Mutating a minibinder against PilT

The starting design was a 63-residue minibinder that laid two helices and their connecting loop against the twitching motility protein PilT. All structures here were modeled, and every verdict on binding was predicted from them, not measured.

Target sequence: MVQILAGEKGVGKTKRLIAMANEASKEAKGCVVFIDDDNSRMYDLHYSVRFVDTPKFIMESPQVFKGFVCGILSQNNDIEKVYIDGLNYIMEKINNSEFTEFICQLNDISKETETDFTMIISRKQEELPSEIHPYIIS

Starting binder: NMTISEAIEEVEEELEEVAEEMEEFIEENGFDSAGAGVLYAQYADLSNQARLLKQELKEEEEQ

This is the structural model for those sequences.
């Protein structure tokens, strides 16, 4: 399953994502992973959540980032939930068609690996392609 | 024998080394290769180790 937290910066999405990850870590049978490009948030994560401080060169393109995630999943079958922040740089570089393809590819990975993805997209829902609206949660 | 700060430095040195290996491997072999995936997983594990150590250090400084 893919879920998107959409909205402008400053509406509390990061705190909500952290809360979701912490809640999931208490209920999960497997591993919960939190991926970010900013390590200032790591102090709010429960110790059982695995935090990944992602290097900048991985966050430069959606295809490299997808490869990074796939590689991590291929080496650890226990990962059941992935929470993603830090996609702003990727989002600034791609158009709506490329974004839709990226989400669809993550959805395919989600189904194949039985892994849930929840990610922050710092754009208003109205600014996002209609194709990805079914993934948006409020 | 090793302080939390010294342990953090050691893990961060390993992170830097693995990140350099990742960049070089990606350039030579592509980001989707099986070998790249092994390096990604190593980086993720070290990243979490560094995070847990930093949380421990912060907790000691707050006491």
């Amino acid at each position: 399953m893919v879920q998107i937290l959409a909205g402008e910066k400053g509406v509390g999405k990061t705190k909500r994502l952290i809360a979701m990850a912490n809640e999931a870590s208490k209920e999960a049978k497997g591993c919960v992973v939190f991926i970010d490009d900013d390590n200032s948030r790591m102090y709010d994560l429960h110790y059982s959540v695995r935090f990944v401080d992602t290097p900048k060169f991985i966050m430069e393109s959606p295809q490299v980032f997808k490869g990074f995630v796939c590689g991590i999943l291929s080496q650890n079958n226990d990962i059941e939930k992935v929470y993603i922040d830090g996609l702003n740089y990727i989002m600034e570089k791609i158009n709506n068609s490329e974004f839709t393809e990226f989400i669809c590819q993550l959805n395919d990975i989600s189904k194949e690996t039985e892994t849930d993805f929840t990610m922050i997209i710092s754009r208003k829902q109205e600014e996002l392609p209609s194709e990805i609206h079914p993934y948006i949660i409020s | 024998n090793m302080t939390i700060s010294e342990a953090i430095e050691e893990v961060e040195e390993e992170l830097e080394e693995v990140a350099e290996e990742m960049e070089e491997f990606i350039e030579e072999n592509g980001f989707d290769s099986a070998g790249a995936g092994v390096l990604y997983a190593q980086y993720a594990d070290l990243s979490n180790q560094a995070r847990l150590l930093k949380q421990e250090l912060k907790e000691e400084e707050e006491q």

The binder's first helix met a hydrophobic patch around target Phe57, and its loop rested on target Gln63 and Val64. The second helix ran from target Phe68, along the strand spanning Arg50 to Asp53, to target Met42 and Tyr43. Each mutant was made from and compared with the baseline, the best design so far.

1. E23F changed a first-helix glutamate lying against target Phe57, and D32E lengthened a loop aspartate with no lasting contact. Computed binding was about the same, so the baseline stayed. Phe23 still met target Phe57 and Glu32 found no steady partner, suggesting that neither larger side chain added much.

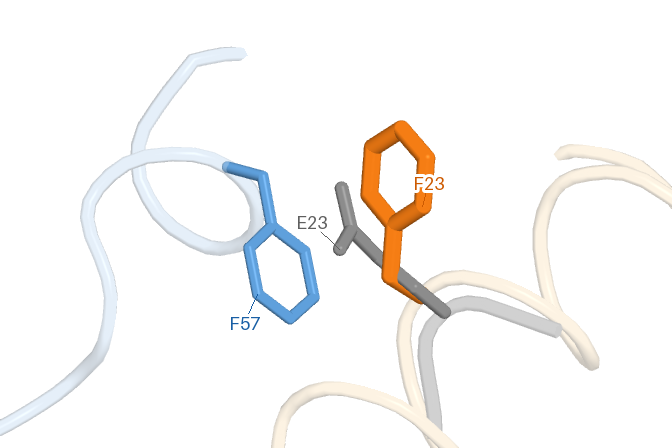
E23F beside target Phe57, with the old side chain in gray, the new one in orange and target residues in blue. Only one of the repeated predictions is pictured each time, with dashes for its possible hydrogen bonds; a bond that most other predictions lack is treated as absent in the text.

2. V38I, Y43N and R51V altered the second helix. Val38 had grazed target Gln75, binder Tyr43 had touched target Pro55 and hydrogen-bonded to the Asp53 backbone, and Arg51 had engaged target Met42, Val49 and Phe51. The mutant was predicted to bind far more weakly. It sat differently, with Ile38 on target Gly71 and Gln75, Val51 on target Tyr47, and Asn43 lacking a steady partner. The shorter residues at 43 and 51 probably could not reach their old anchors.

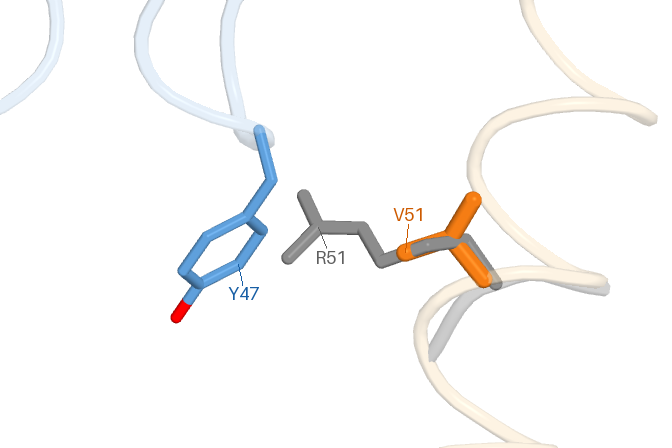
R51V near target Tyr47, with the old binder overlaid on the new pose.

3. S47E and N48D replaced residues hydrogen-bonded to the target backbone at Asp53 and Phe51, while L52F replaced a leucine on target Tyr47. Computed binding went down sharply. The binder could not be placed reliably, perhaps because carboxylates cannot donate hydrogen bonds to a strand's carbonyls.

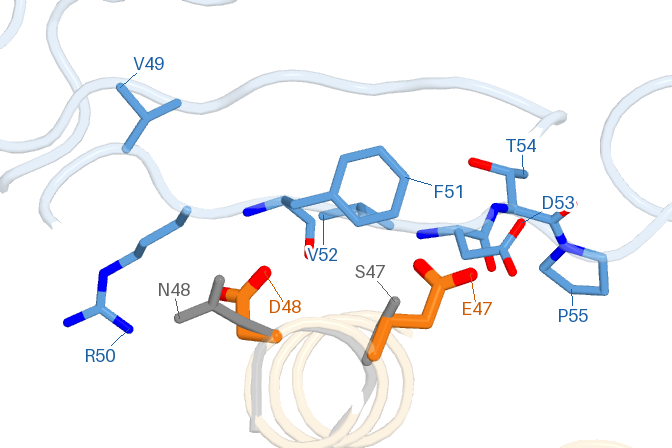
N48D and S47E along target Val49 to Pro55, overlaid on the earlier pose.

4. A44W enlarged an alanine tucked against target Val52 and Ile72, and Q55Y replaced a glutamine touching target Tyr43 and the Leu45 backbone. The pair was predicted to be very harmful. Trp44 reached additional target residues, including Val33 and Ile79, and Tyr55 added target Met42 and Tyr47. But binder Ser47 and Asn48 each lost a hydrogen bond to the strand, as though the bulky indole had propped the helix away.

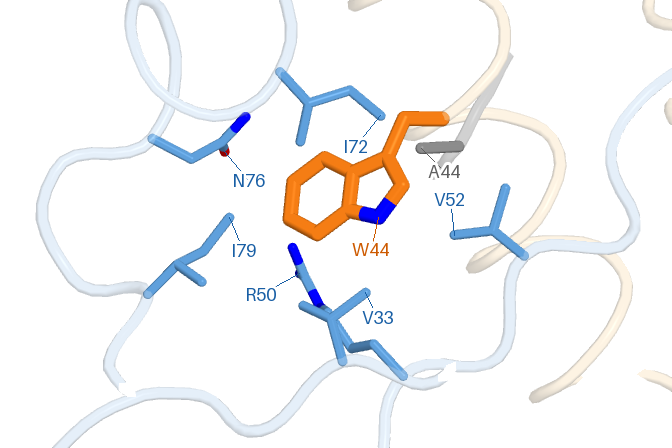
A44W among target Val33, Val52, Ile72 and Ile79.

5. Y40L removed a ring from target Gly67 and Phe68, and Y43R removed the one at target Asp53 and Pro55. This mutant was predicted to bind much worse. The binder shifted, putting Leu40 on target Phe57, Ile58 and Phe68 while Arg43 only brushed Phe57. One or both rings may have held the original orientation.

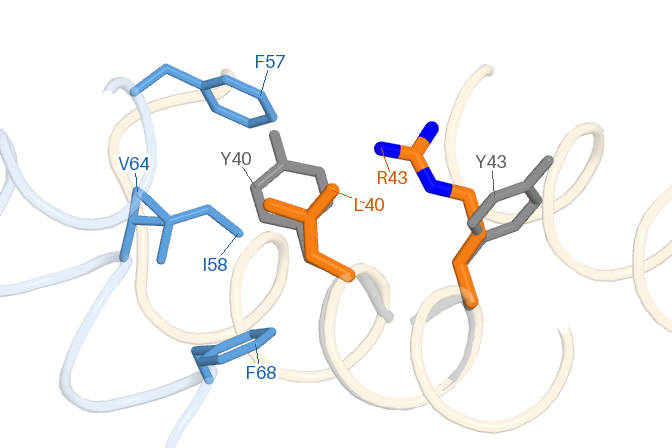
Y40L and Y43R near target Phe57, Ile58 and Phe68, with the old binder overlaid on the new pose.

6. N48W replaced the asparagine bonded to the backbone of target Phe51, and R51Y replaced the arginine bonded to that of target Val49. Computed binding fell steeply. Tyr51 found other backbone partners at target Leu45 and His46, but Trp48 merely leaned on target Arg50, whose salt bridge to binder Asp45 disappeared. Aromatic bulk seemed a poor substitute for this polar network.

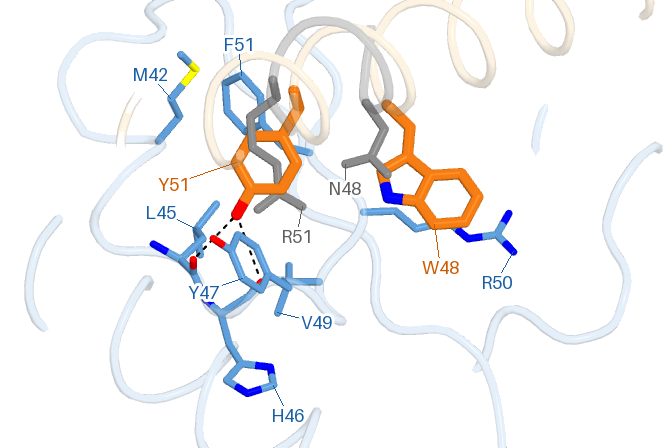
R51Y and N48W with target Met42, Leu45, His46, Arg50 and Phe51.

7. Y40F took the hydroxyl off the ring on target Gly67 and Phe68, while Y43K replaced the tyrosine at target Asp53 and Pro55. Much weaker binding was predicted, and no dependable arrangement emerged. Y43K was the likelier cause, since it traded a flat ring for a flexible, charged chain.

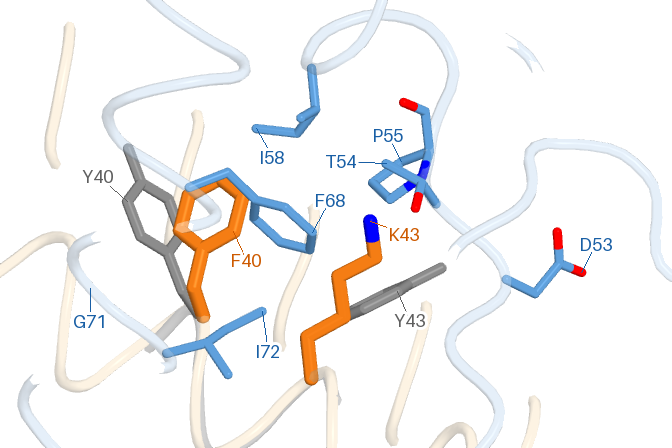
Y40F and Y43K near target Asp53, Pro55 and Phe68, overlaid on the earlier pose.

8. I26N, Y43A and Q55N changed residues resting on target Phe57, Pro55 and Tyr43, respectively. Together they were predicted to be highly harmful. The binder's position became uncertain, plausibly because packing had been stripped from several separate sites at once.

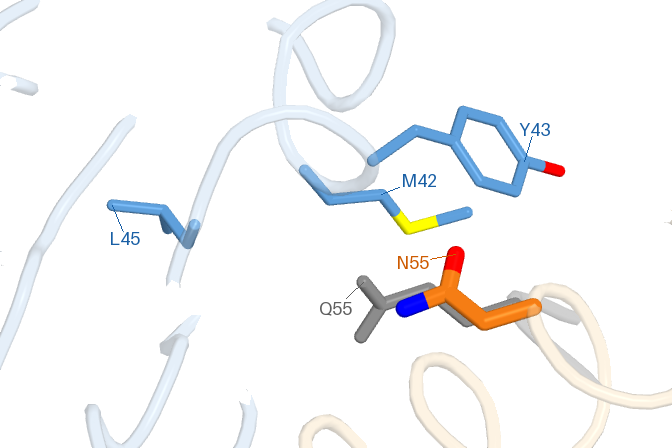
Q55N beside target Met42, Tyr43 and Leu45.

9. D45S removed the salt-bridge partner of target Arg50, and S47D replaced the serine at target Val52 and Asp53. Computed binding dropped a long way, again without a trustworthy pose. Besides giving up the salt bridge, the pair may have put a negative charge too near target Asp53.

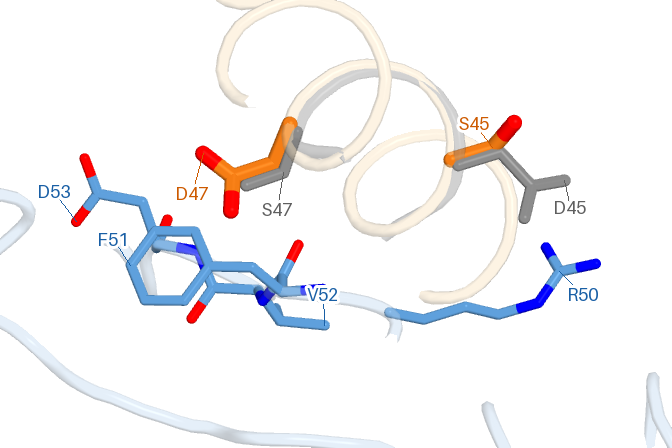
S47D and D45S along target Arg50 to Asp53, overlaid on the earlier pose.

10. I26K put a charge where isoleucine had met target Phe57, and Y40F trimmed the tyrosine on target Gly67 and Phe68. The mutant was predicted to bind more weakly. Phe40 kept those contacts, whereas Lys26 only skimmed target Phe57, Glu60 and Val64, pointing to lost hydrophobic packing at position 26.

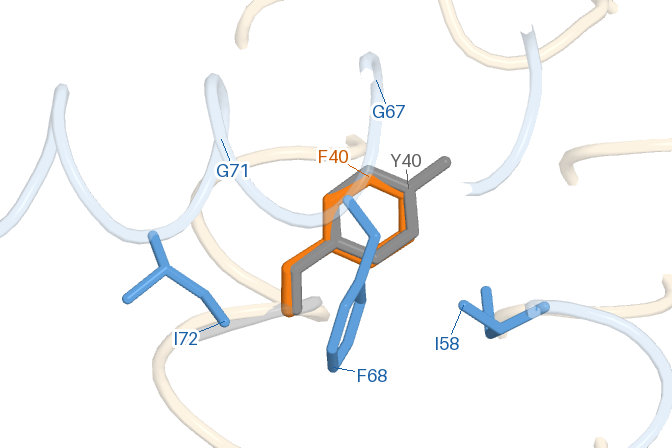
Y40F among target Ile58, Gly67, Phe68 and Ile72.

11. F31M changed the loop residue on target Gln63 and Val64, and A44R changed the alanine against target Val52 and Ile72. Predicted binding was far worse. With no reliable placement the cause was unclear, though a long, charged arginine probably fitted badly in alanine's hydrophobic niche.

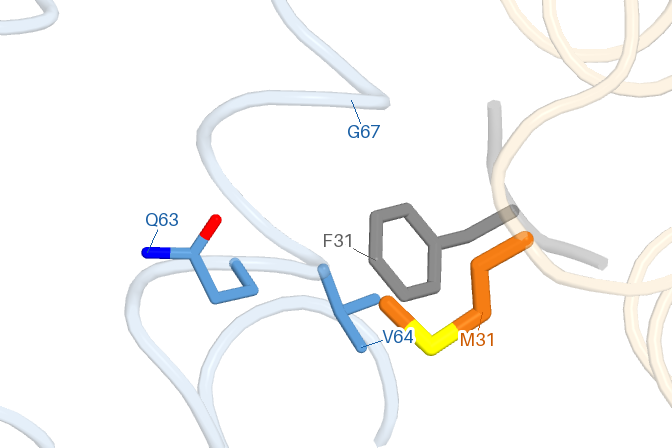
F31M near target Gln63, Val64 and Gly67, overlaid on the earlier pose.

12. E23K reversed a charge beside target Phe57, and F31P replaced the ring on target Gln63 and Val64. This mutant was predicted to bind more tightly and became the baseline, carrying both mutations forward. Lys23 still touched target Phe57 and Pro31 kept only Val64, so the contacts did not explain the gain. Proline may have stiffened the loop, but neither mutation was tried alone.

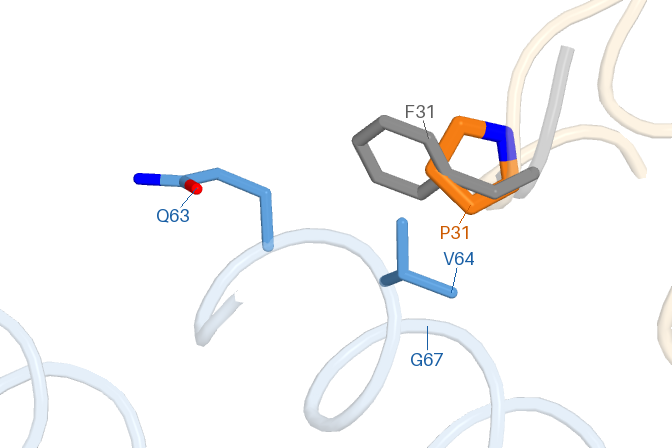
F31P beside target Gln63, Val64 and Gly67.

13. I26Y enlarged the residue on target Phe57, while R51K swapped the arginine at target Met42, Val49 and Phe51. Computed binding went down. Tyr26 added target Val64, and Lys51 added hydrogen bonds to the target backbone at His46 and Tyr47, although binder Gln55 left target Tyr43. These contacts offered no clear reason for the decline.

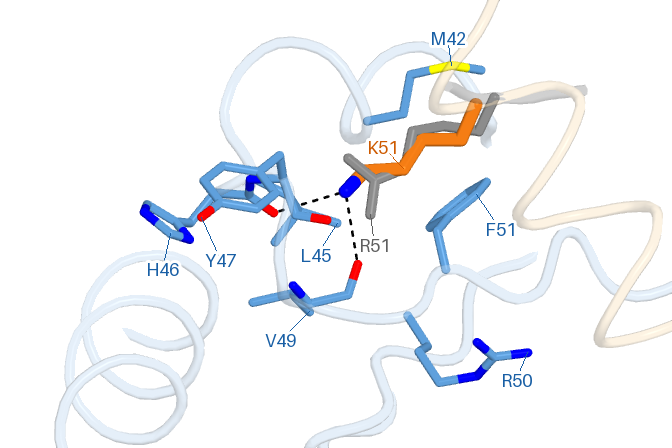
R51K with target Met42, His46, Tyr47, Val49 and Phe51.

14. M22Y replaced a methionine nestled among target Phe57, Ile58 and Phe68, and K23I replaced the lysine on Phe57. The combination was predicted to bind far more weakly. No convincing pose was found; a rigid tyrosine may not have fitted where methionine could bend.

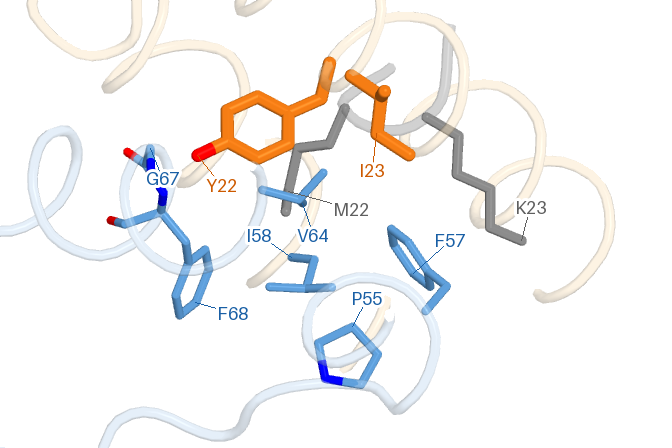
M22Y and K23I near target Phe57, Ile58 and Phe68.

15. L52F and K54M changed the residues against target Tyr47 and Met42, respectively. They were predicted to be harmful as a pair. Both new side chains kept their partners, while distant binder Ile26 lost target Phe57, so the local contacts left the result unexplained.

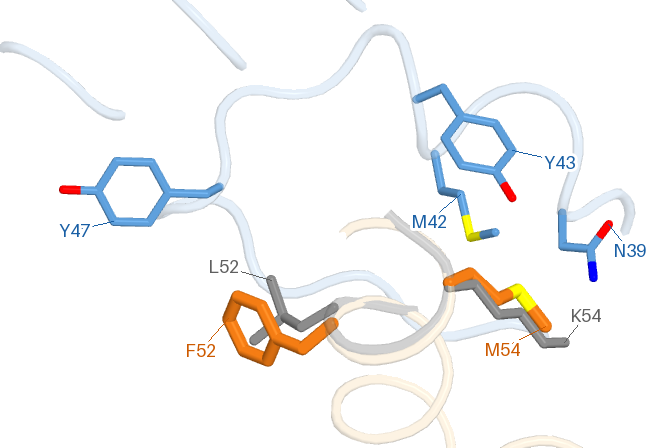
K54M and L52F with target Met42, Tyr43 and Tyr47.

16. D32F replaced a loop aspartate that by now grazed target Gln63, Lys66 and Gly67. With it came V38K, at the fringe of target Gln75, and Y40F, on target Gly67 and Phe68. Computed binding went up, and all three entered the baseline. Phe32 settled against target Lys66 and Gly67, while Lys38 and Phe40 kept their predecessors' contacts. Binder Ile26 also gained target Val64, and binder Lys54 gained target Tyr43. The new loop packing was a plausible contributor, though its effect was not isolated.

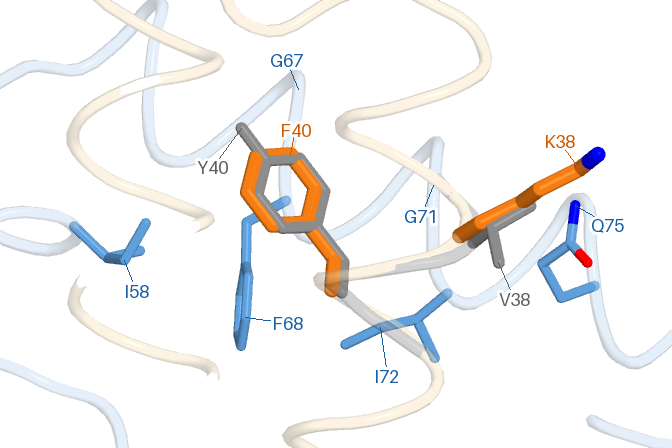
Y40F and V38K near target Gly67, Phe68 and Gln75.

17. K38G, K54M and K58M removed lysines, the first brushing target Gln75, the second on target Met42 and Tyr43, and the third on that same tyrosine. The mutant was predicted to bind worse. Its contacts were unchanged and gave no explanation, though lost positive charge or a helix loosened by glycine could have mattered.

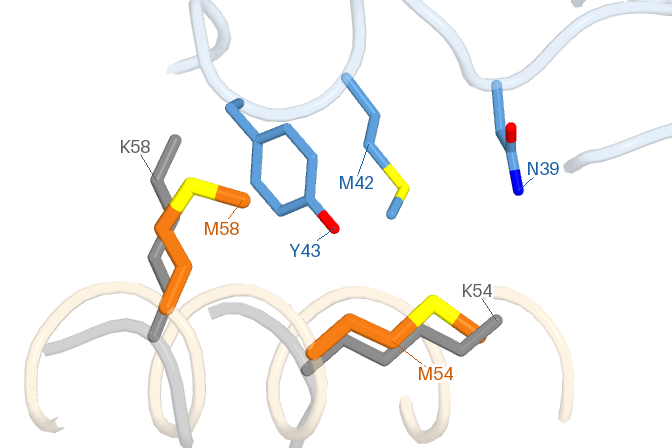
K54M and K58M beside target Asn39, Met42 and Tyr43.

The best design overall was mutant 16, which carried E23K, F31P, D32F, V38K and Y40F. It had a confidently modeled interface and was predicted to bind more tightly than the starting design.

Final binder: NMTISEAIEEVEEELEEVAEEMKEFIEENGPFSAGAGKLFAQYADLSNQARLLKQELKEEEEQ

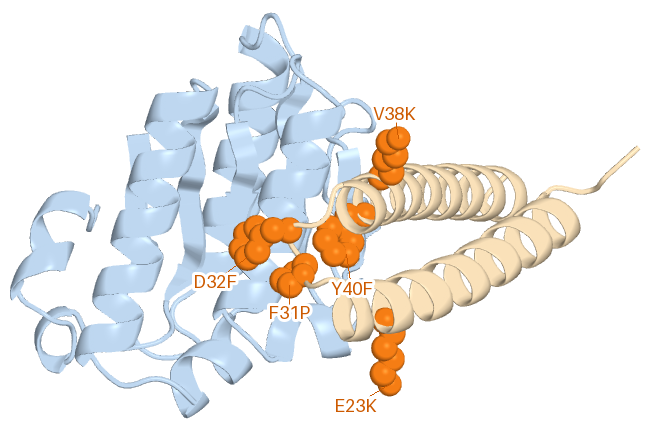
The final complex, with the target in pale blue, the binder in pale orange and side chains that differ from the start as orange spheres.

For this target, the predictions favored keeping the second helix fitted to the target strand. That meant binder Tyr43 for packing and a backbone hydrogen bond, Asp45 opposite target Arg50, small neutral Ser47 and Asn48 for hydrogen bonding, and Arg51 reaching the target backbone. Position 44 appeared to need a side chain as small as alanine. Every mutant that replaced binder Tyr43, enlarged Ala44 or made Ser47 acidic was predicted to bind far worse, although each carried other mutations too.

Around the target's Phe57 and Phe68, the predictions favored hydrophobic binder residues: flexible Met22, aliphatic Ile26 and an aromatic ring at 40, where the hydroxyl seemed dispensable. Both predicted gains included a loop mutation, leaving Pro31 and Phe32 against the target helix, and both added a lysine, while both mutants that replaced binder Lys54 lost computed binding. The predictions thus favored refining the loop and edges, and avoiding extra bulk or new charges along the strand, even where a larger residue could touch more of the target.